User: Which surface of peptidyl-tRNA hydrolase does this antibody Fv cover?

Target: MKQVICMRHDLKMRRGKQIAQGAHASMAFLSDRLREKGAISLDDFSEVERTWLSAAFAKVCCRIDSEDELMEIHDKAVAAGLEVHLITDSGRTEFHGQPTRTCLAIGPDLAEKIDEITGHLQLL

Starting design: VH: QVQLVQSGAEVKKPGASVKVSCKASGYYFDYFFINWVRQAPGQGLEWMGEISFESGSTYYDEKFQGRVTMTRDTSISTAYMELSRLRSDDTAVYYCARALTTTRGGAGYWGQGTTVTVSS VL: DIQMTQSPSFLSASVGDRVTITCRASQSVAIFLAWYQQKPEKAPKRLIYKGYILSSGVPSRFSGSGSGTEFTLTISSLQPEDFATYYCQQYFSFSPTFGQGTKLEIK

Folding the sequences together gives this model.
């Protein structure tokens, strides 16, 4: 099991911002369910999600160099039936107030399934 | 559970301004957007802009830049939309709608609407 | 601007029919599409988001499919209460846009 975070390196975000964006992406499948229902229980998670949550939280960070490349990865992951969460920064602290797509997270899911989509990407 | 209650109908003359309020209740978190959408009589839906309830940051559709101002007051859980220099073609029902930060624009909760009539 | 075009603009069908409404985007919106139902003198109600996810409390006869530039809303067995106007909305861009609407009448 793993979760993969694809981070836009071309945006030249400072290190703290990249970490915050990646954390946001990694948490999104949890926070979305909590926000929608007001509570979370084991019934809100698939077996692969529960397995990942009960283990070492394996995460891999990959480099993306454009919005187009990010969206291509997004679309392939969605087509494969994977959990995908795209992160848009409001632009409040960077990007001159312009909302900006910064990263996404895929999974958690089986590593082999995710690798078919992101296995060619350079590690960040 | 989430409710959005808007201010009452308004009748305005051309050149005036209108300010519509939208009071939110029943939510757990401040991390949402309030969208403003209008609908002219017999017409479709038109997105006007959004405000982050948490930060107050706004983003307006180009058509309304310079005429629309969106604000919020978190102490009373209320968002506002002000439209200035009103014209007769601004006659519409104005809706506020709540979108979560992750779905931005796919608003799941809508106010009842506020009818604004602009006539001489 | 991403333009959204719905078809048909008007549809008449009988109770029990399967109804399909399509929405076409001028450029890819990925999966960031919502469907709304609006009854006369009422606010819109979101039925579907992310192209296929059913909103809470929406009957299972409603379903969504598609991605990129072409999306469909399907009502598997039309009920009398489904008489309404239906709108799609893309929210991929930072200025979301609605389709022009599809008015569904029950024969």
């Amino acid at each position: 099991m793993k979760q993969v975070i694809c981070m836009r390196h071309d945006l030249k975000m400072r290190r703290g911002k990249q970490i915050a964006q990646g954390a946001h992406a990694s948490m999104a499948f949890l926070s979305d369910r909590l926000r929608e229902k007001g509570a979370i229980s084991l019934d809100d998670f698939s077996e692969v999600e529960r397995t990942w949550l009960s283990a070492a939280f394996a995460k891999v960070c990959c480099r993306i160099d454009s919005e187009d490349e990010l969206m291509e990865i997004h679309d392939k992951a969605v087509a494969a039936g994977l959990e995908v969460h795209l992160i848009t920064d409001s632009g409040r602290t960077e990007f001159h107030g312009q909302p900006t797509r910064t990263c996404l997270a895929i999974g958690p899911d089986l590593a082999e399934k995710i690798d078919e989509i992101t296995g060619h990407l350079q590690l960040l | 559970q989430v409710q959005l209650v808007q201010s009452g109908a308004e009748v305005k003359k051309p050149g005036a301004s209108v300010k519509v309020s939208c009071k939110a209740s029943g939510y757990y978190f401040d991390y949402f957007f309030i969208n403003w959408v209008r609908q002219a009589p017999g017409q479709g839906l038109e997105w006007m802009g959004e405000i982050s309830f948490e930060s107050g940051s706004t983003y307006y559709d180009e058509k309304f830049q310079g005429r629309v101002t969106m604000t919020r007051d978190t102490s009373i859980s209320t968002a506002y939309m002000e439209l200035s220099r009103l014209r007769s073609d601004d006659t519409a029902v104005y809706y506020c709608a709540r979108a979560l930060t992750t779905t931005r624009g796919g608003a799941g909760y809508w106010g009842q609407g506020t009818t604004v009539t602009v006539s001489s | 601007d991403i333009q959204m075009t719905q078809s048909p603009s008007f549809l008449s069908a009988s109770v029990g029919d399967r109804v399909t409404i399509t929405c076409r985007a001028s450029q890819s919106v990925a999966i960031f599409l919502a469907w709304y139902q609006q009854k006369p003198e009422k606010a819109p109600k979101r039925l579907i988001y992310k192209g296929y996810i059913l909103s809470s409390g929406v009957p299972s006869r409603f379903s969504g499919s598609g991605s990129g530039t072409e999306f469909t809303l399907t009502i598997s067995s039309l009920q009398p209460e489904d008489f309404a106007t239906y709108y799609c909305q893309q929210y991929f861009s930072f200025s979301p846009t609605f389709g022009q609407g599809t008015k569904l009448e029950i024969k």

Model: It covers a patch of helices, strand and loops. The heavy chain (HC) meets the helix bearing target D32 and R35, plus loop residues R92 and P99. The light chain (LC) meets the helix from target M71 to V78, strand residues L86 and T88, and nearby P99 and R101.

Binder residues carry HC or LC, and all others are the target's. Numbering is sequential along each chain. All structures and outcomes here are computed, not measured. Each round is compared with the reference, the best design so far.

User: What comes of HC S to W at position 55 with LC K to V at position 50?

Model: The pair scores far below the starting design, which remains the reference. Beforehand, HC S55 rests against R92 and LC K50 grazes H85. The variant cannot be placed reliably, so its contacts are unknown and neither swap can be singled out.

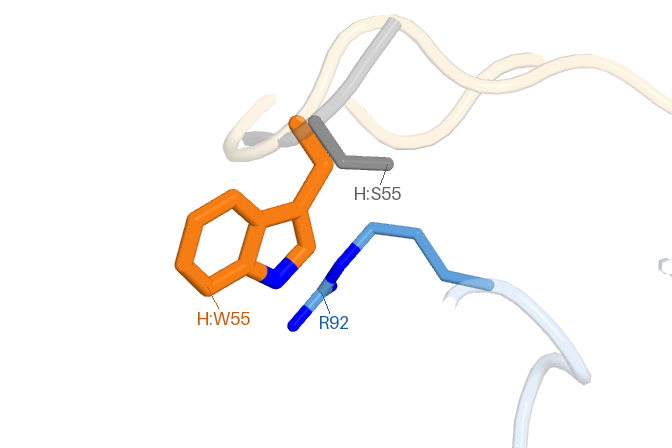
HC S to W at position 55 beside target R92, with the old side chain gray, the new one orange and the target blue. Dashes in these pictures mark polar contacts in a single prediction; only those that persist from model to model count as bonds in the text.

User: And HC L to W at position 100 with HC T to E at position 101?

Model: This scores far above the reference, and both swaps carry forward. In the third HC binding loop, leucine only brushes R35, whereas tryptophan lies against it. HC position 101 trades a faint contact with R35 for one with T88, while LC Y49 and LC S56 gain contacts with E36. A broad indole ring plausibly suits arginine's flat charged group, though the swaps share the credit.

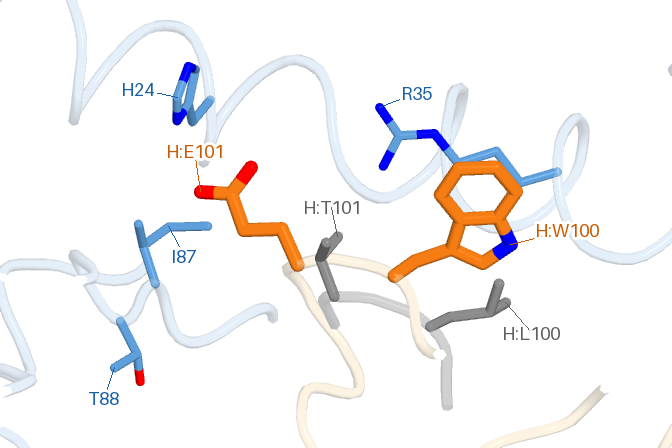
HC L to W at position 100 and T to E at position 101, with target H24, R35, I87 and T88.

User: How about HC W to T at position 100 with LC F to Y at position 92?

Model: That round scores far below the reference. HC T100 gives up R35 and just skims E36, which LC Y49 and LC S56 no longer hold. LC Y92 keeps the contact and backbone hydrogen bond with R101 but loses M71. Threonine may be too small, and tyrosine's hydroxyl may fit poorly near methionine.

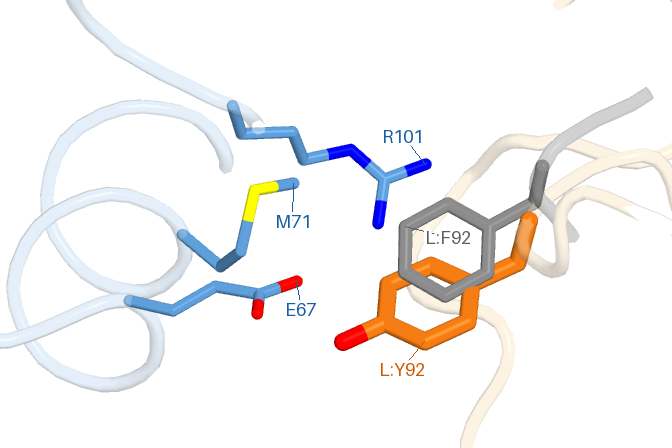
LC F to Y at position 92, with target E67, M71 and R101.

User: What about HC R to Y at position 104 with LC F to L at position 94?

Model: Together they score far below the reference. There, HC R104 touches P99, and LC F94 spans T88, P99 and R101. No dependable arrangement emerges for the variant. Both swaps alter neighbours of P99, so disturbing that patch is a possible cause.

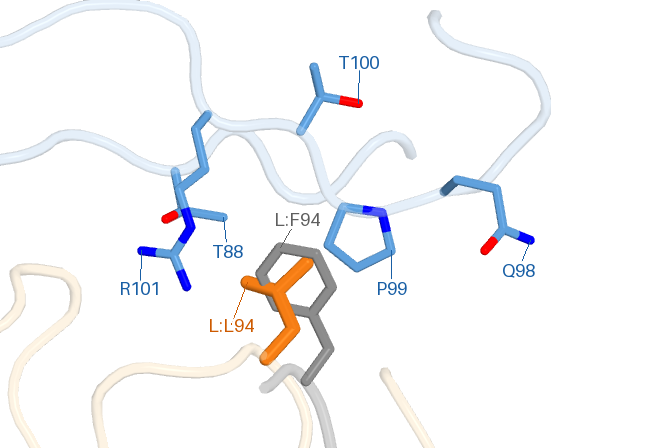
LC F to L at position 94, with target T88, Q98, P99, T100 and R101.

User: What does LC F to E at position 92 do alone?

Model: It scores far below the reference. Phenylalanine lies against M71 and R101, while the glutamate variant's placement is uncertain. An acid could in principle pair with R101, but the result suggests that this site prefers a large nonpolar surface.

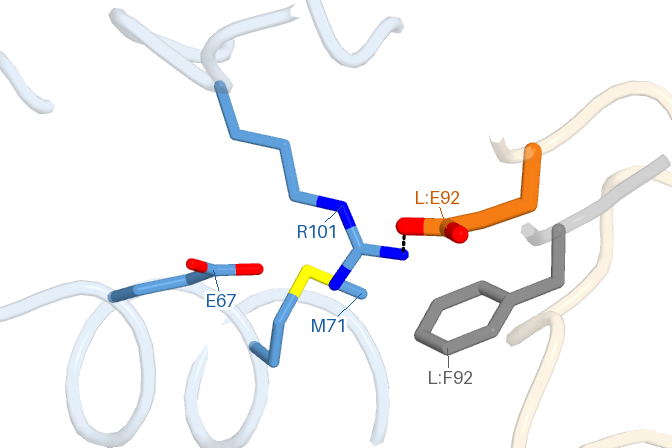
LC F to E at position 92, with target E67, M71 and R101.

User: And LC F to R at position 32?

Model: Arginine scores far below the reference. The original ring sits against H74 and L86, bridging helix and strand. The new contacts cannot be trusted, but a flexible, charged side chain is probably a poor partner for the target's leucine.

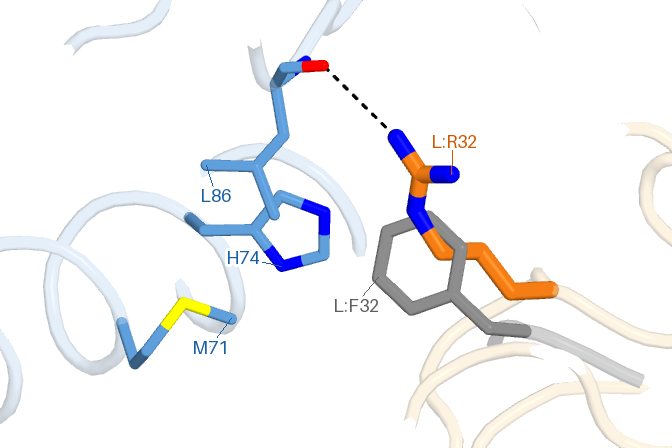
LC F to R at position 32, with target M71, H74 and L86.

User: How does HC F to P at position 53 fare with HC W to I at position 100?

Model: The combination scores far below the reference. HC F53 has no lasting target contact, HC W100 leans on R35, and the variant has no clear docking position. Isoleucine lacks the indole's broad face, and proline could distort the second HC loop, so either might be responsible.

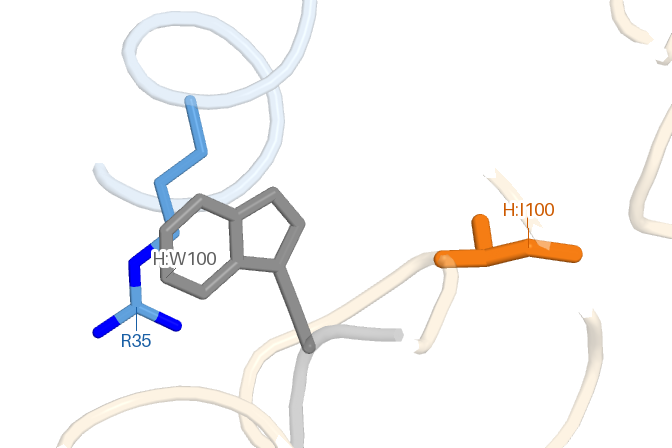
HC W to I at position 100 near target R35, with the variant laid onto the earlier design's pose.

User: What happens with HC T to K at position 102?

Model: This design scores above the reference and takes its place. Threonine only grazes I87, whereas lysine reaches H24 and its backbone hydrogen-bonds to the backbone of T88. HC D30 also gains a salt bridge with R35. The longer side chain may help seat the loop along the target's strand, so charge need not be the explanation.

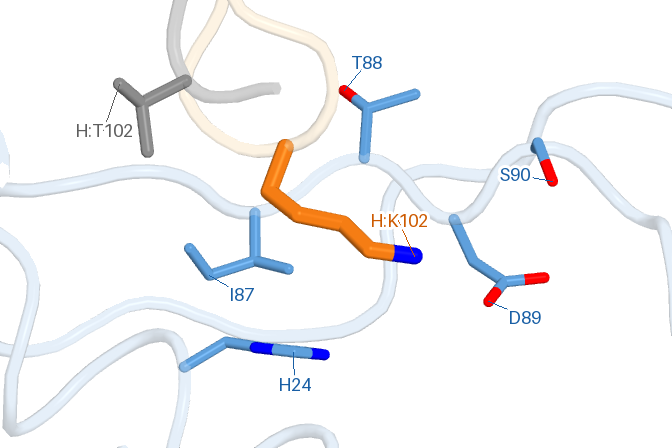
HC T to K at position 102, with target H24, I87, T88, D89 and S90 and the old binder laid onto the new pose.

User: And HC F to H at position 29 with LC L to Y at position 54?

Model: These score far below the reference. HC F29 nestles against L34 and R35, and histidine keeps neither contact. The HC D30 salt bridge goes too, as does a contact between HC W100 and E36. LC Y54 adds only a glancing touch on E36. Losing the nonpolar ring may unsettle the first HC loop, though that swap is not isolated.

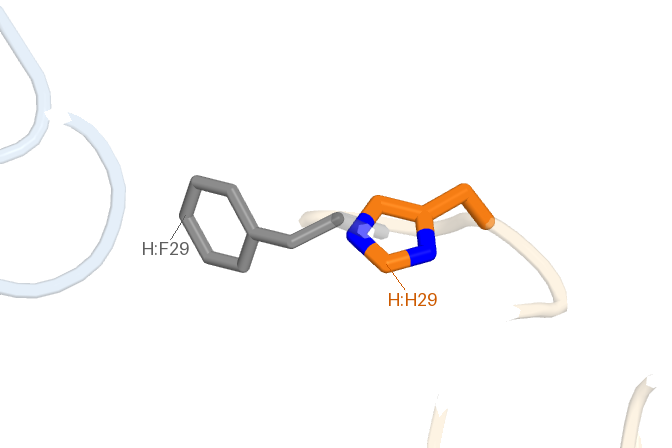
HC F to H at position 29, with the old binder laid onto the new pose and no target residue close enough to draw.

User: What of HC D to Y at position 30 with HC S to I at position 55?

Model: The variant scores below the reference. Tyrosine loses the aspartate's salt bridge with R35 and finds no stable partner, while HC I55 makes fuller contact with R92 than serine does. The cost could come from the lost charge or from added bulk at either site.

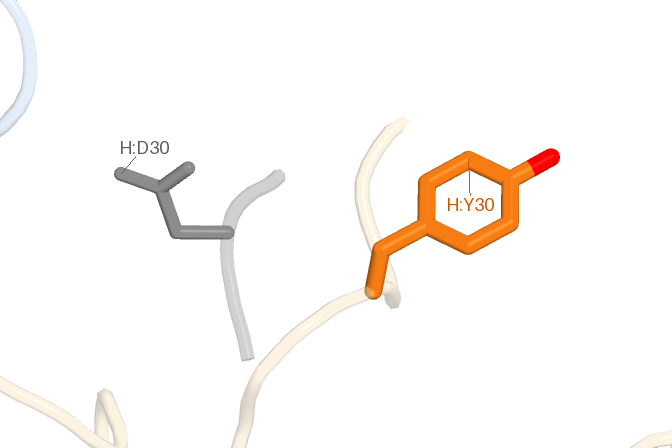
HC D to Y at position 30, with the old binder laid onto the new pose and no target residue within drawing range.

User: And HC D to S at position 30 with LC L to H at position 54?

Model: This round scores about level with the reference, which stays. The salt bridge with R35 disappears again, and LC H54 brushes E36 where leucine has no regular contact. The bridge therefore seems dispensable, unless histidine compensates for it.

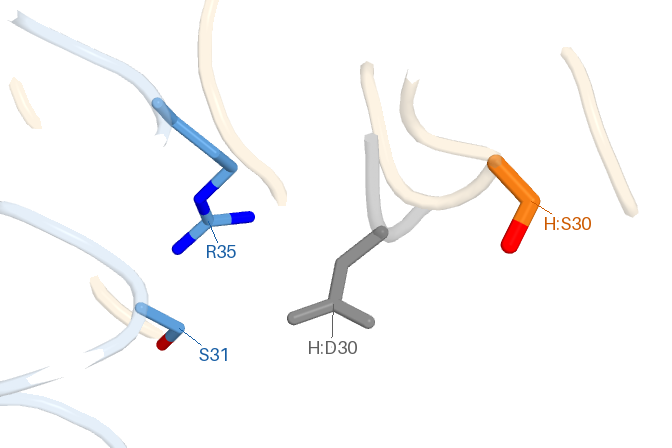
HC D to S at position 30, with target S31 and R35.

User: How about HC G to N at position 108 with LC A to S at position 30?

Model: The pair scores above the reference, and both swaps are kept. LC A30 lightly touches M71, H74 and D75, whereas serine hydrogen-bonds to H74 and D75. HC position 108 has no persistent target contact before or after. A small hydroxyl meeting polar helix residues is the likelier explanation, but an indirect effect of the asparagine remains possible.

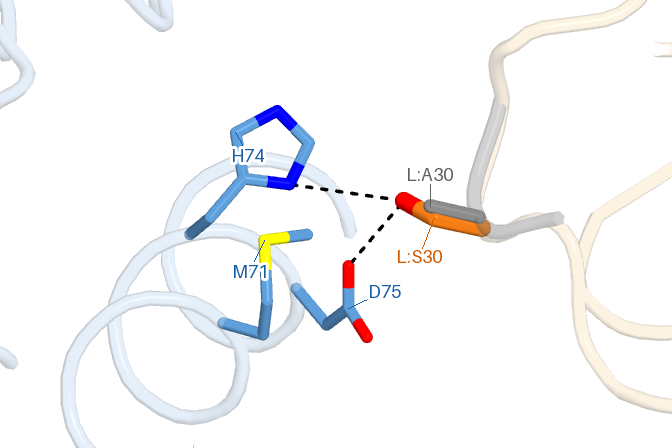
LC A to S at position 30, with target M71, H74 and D75.

User: What follows from LC S to N at position 30 with LC Y to S at position 49?

Model: It scores far below the reference. Asparagine preserves the hydrogen bonds to H74 and D75, but serine at framework position LC 49 loses the tyrosine's contact with E36. HC W100 also parts from D32, and LC F92 from M71. The missing ring may matter, or the larger asparagine may shift the fit.

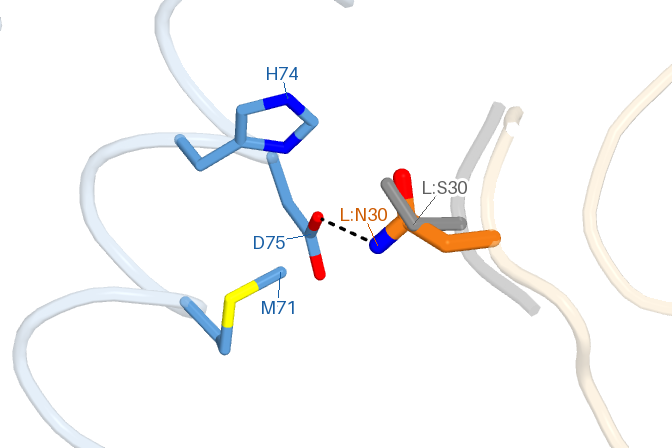
LC S to N at position 30, with target M71, H74 and D75.

User: And HC Y to I at position 28 with LC F to V at position 94?

Model: That design scores below the reference. Neither residue at HC position 28 holds the target steadily. LC V94 retains P99 but loses T88 and R101, and HC Y59 slips off P99. Valine seems too short to cover this patch, and a new salt bridge between HC E54 and R92 apparently does not make up for it.

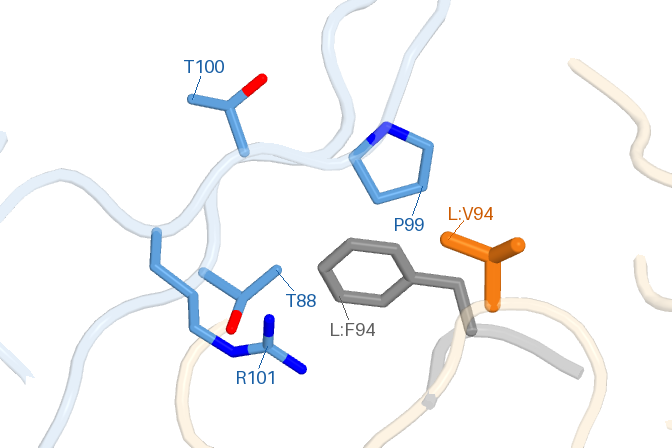
LC F to V at position 94, with target T88, P99, T100 and R101.

User: Which design ranks highest overall?

Model: The one carrying HC W100, HC E101, HC K102, HC N108 and LC S30. It scores far above the start, and its interface is predicted with confidence.

Its sequence: VH: QVQLVQSGAEVKKPGASVKVSCKASGYYFDYFFINWVRQAPGQGLEWMGEISFESGSTYYDEKFQGRVTMTRDTSISTAYMELSRLRSDDTAVYYCARAWEKTRGGANYWGQGTTVTVSS VL: DIQMTQSPSFLSASVGDRVTITCRASQSVSIFLAWYQQKPEKAPKRLIYKGYILSSGVPSRFSGSGSGTEFTLTISSLQPEDFATYYCQQYFSFSPTFGQGTKLEIK

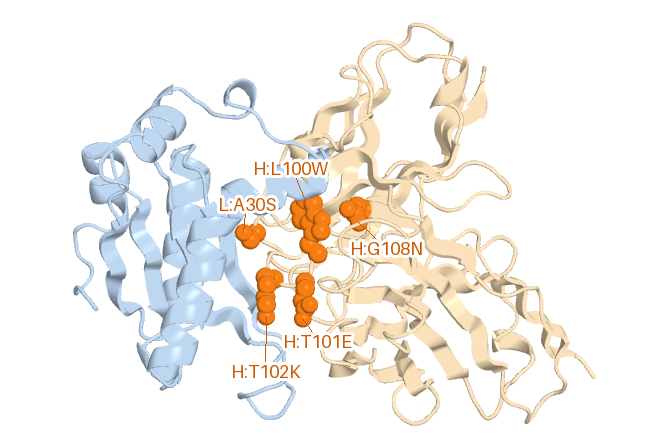
The whole final complex, with the target pale blue, the binder pale orange and side chains that differ from the start as orange spheres.

User: What does this target want from a binder?

Model: The predictions favor broad aromatic side chains: HC W100 against D32, R35 and E36, LC F32 against H74 and L86, LC F92 against M71 and R101, and LC F94 across T88, P99 and R101. Around them, they favor a long HC K102 reaching H24 with its backbone paired to T88, a small polar LC S30 beside H74 and D75, and LC Y49 against E36.

The evidence is cleanest for LC F32, LC F92 and HC K102, since the other preferences rest on paired swaps. The predictions argue against replacing those two LC rings with charged residues and, more tentatively, against shrinking the other interface aromatics or making HC F29 polar. A salt bridge alone is no assurance of stronger predicted binding.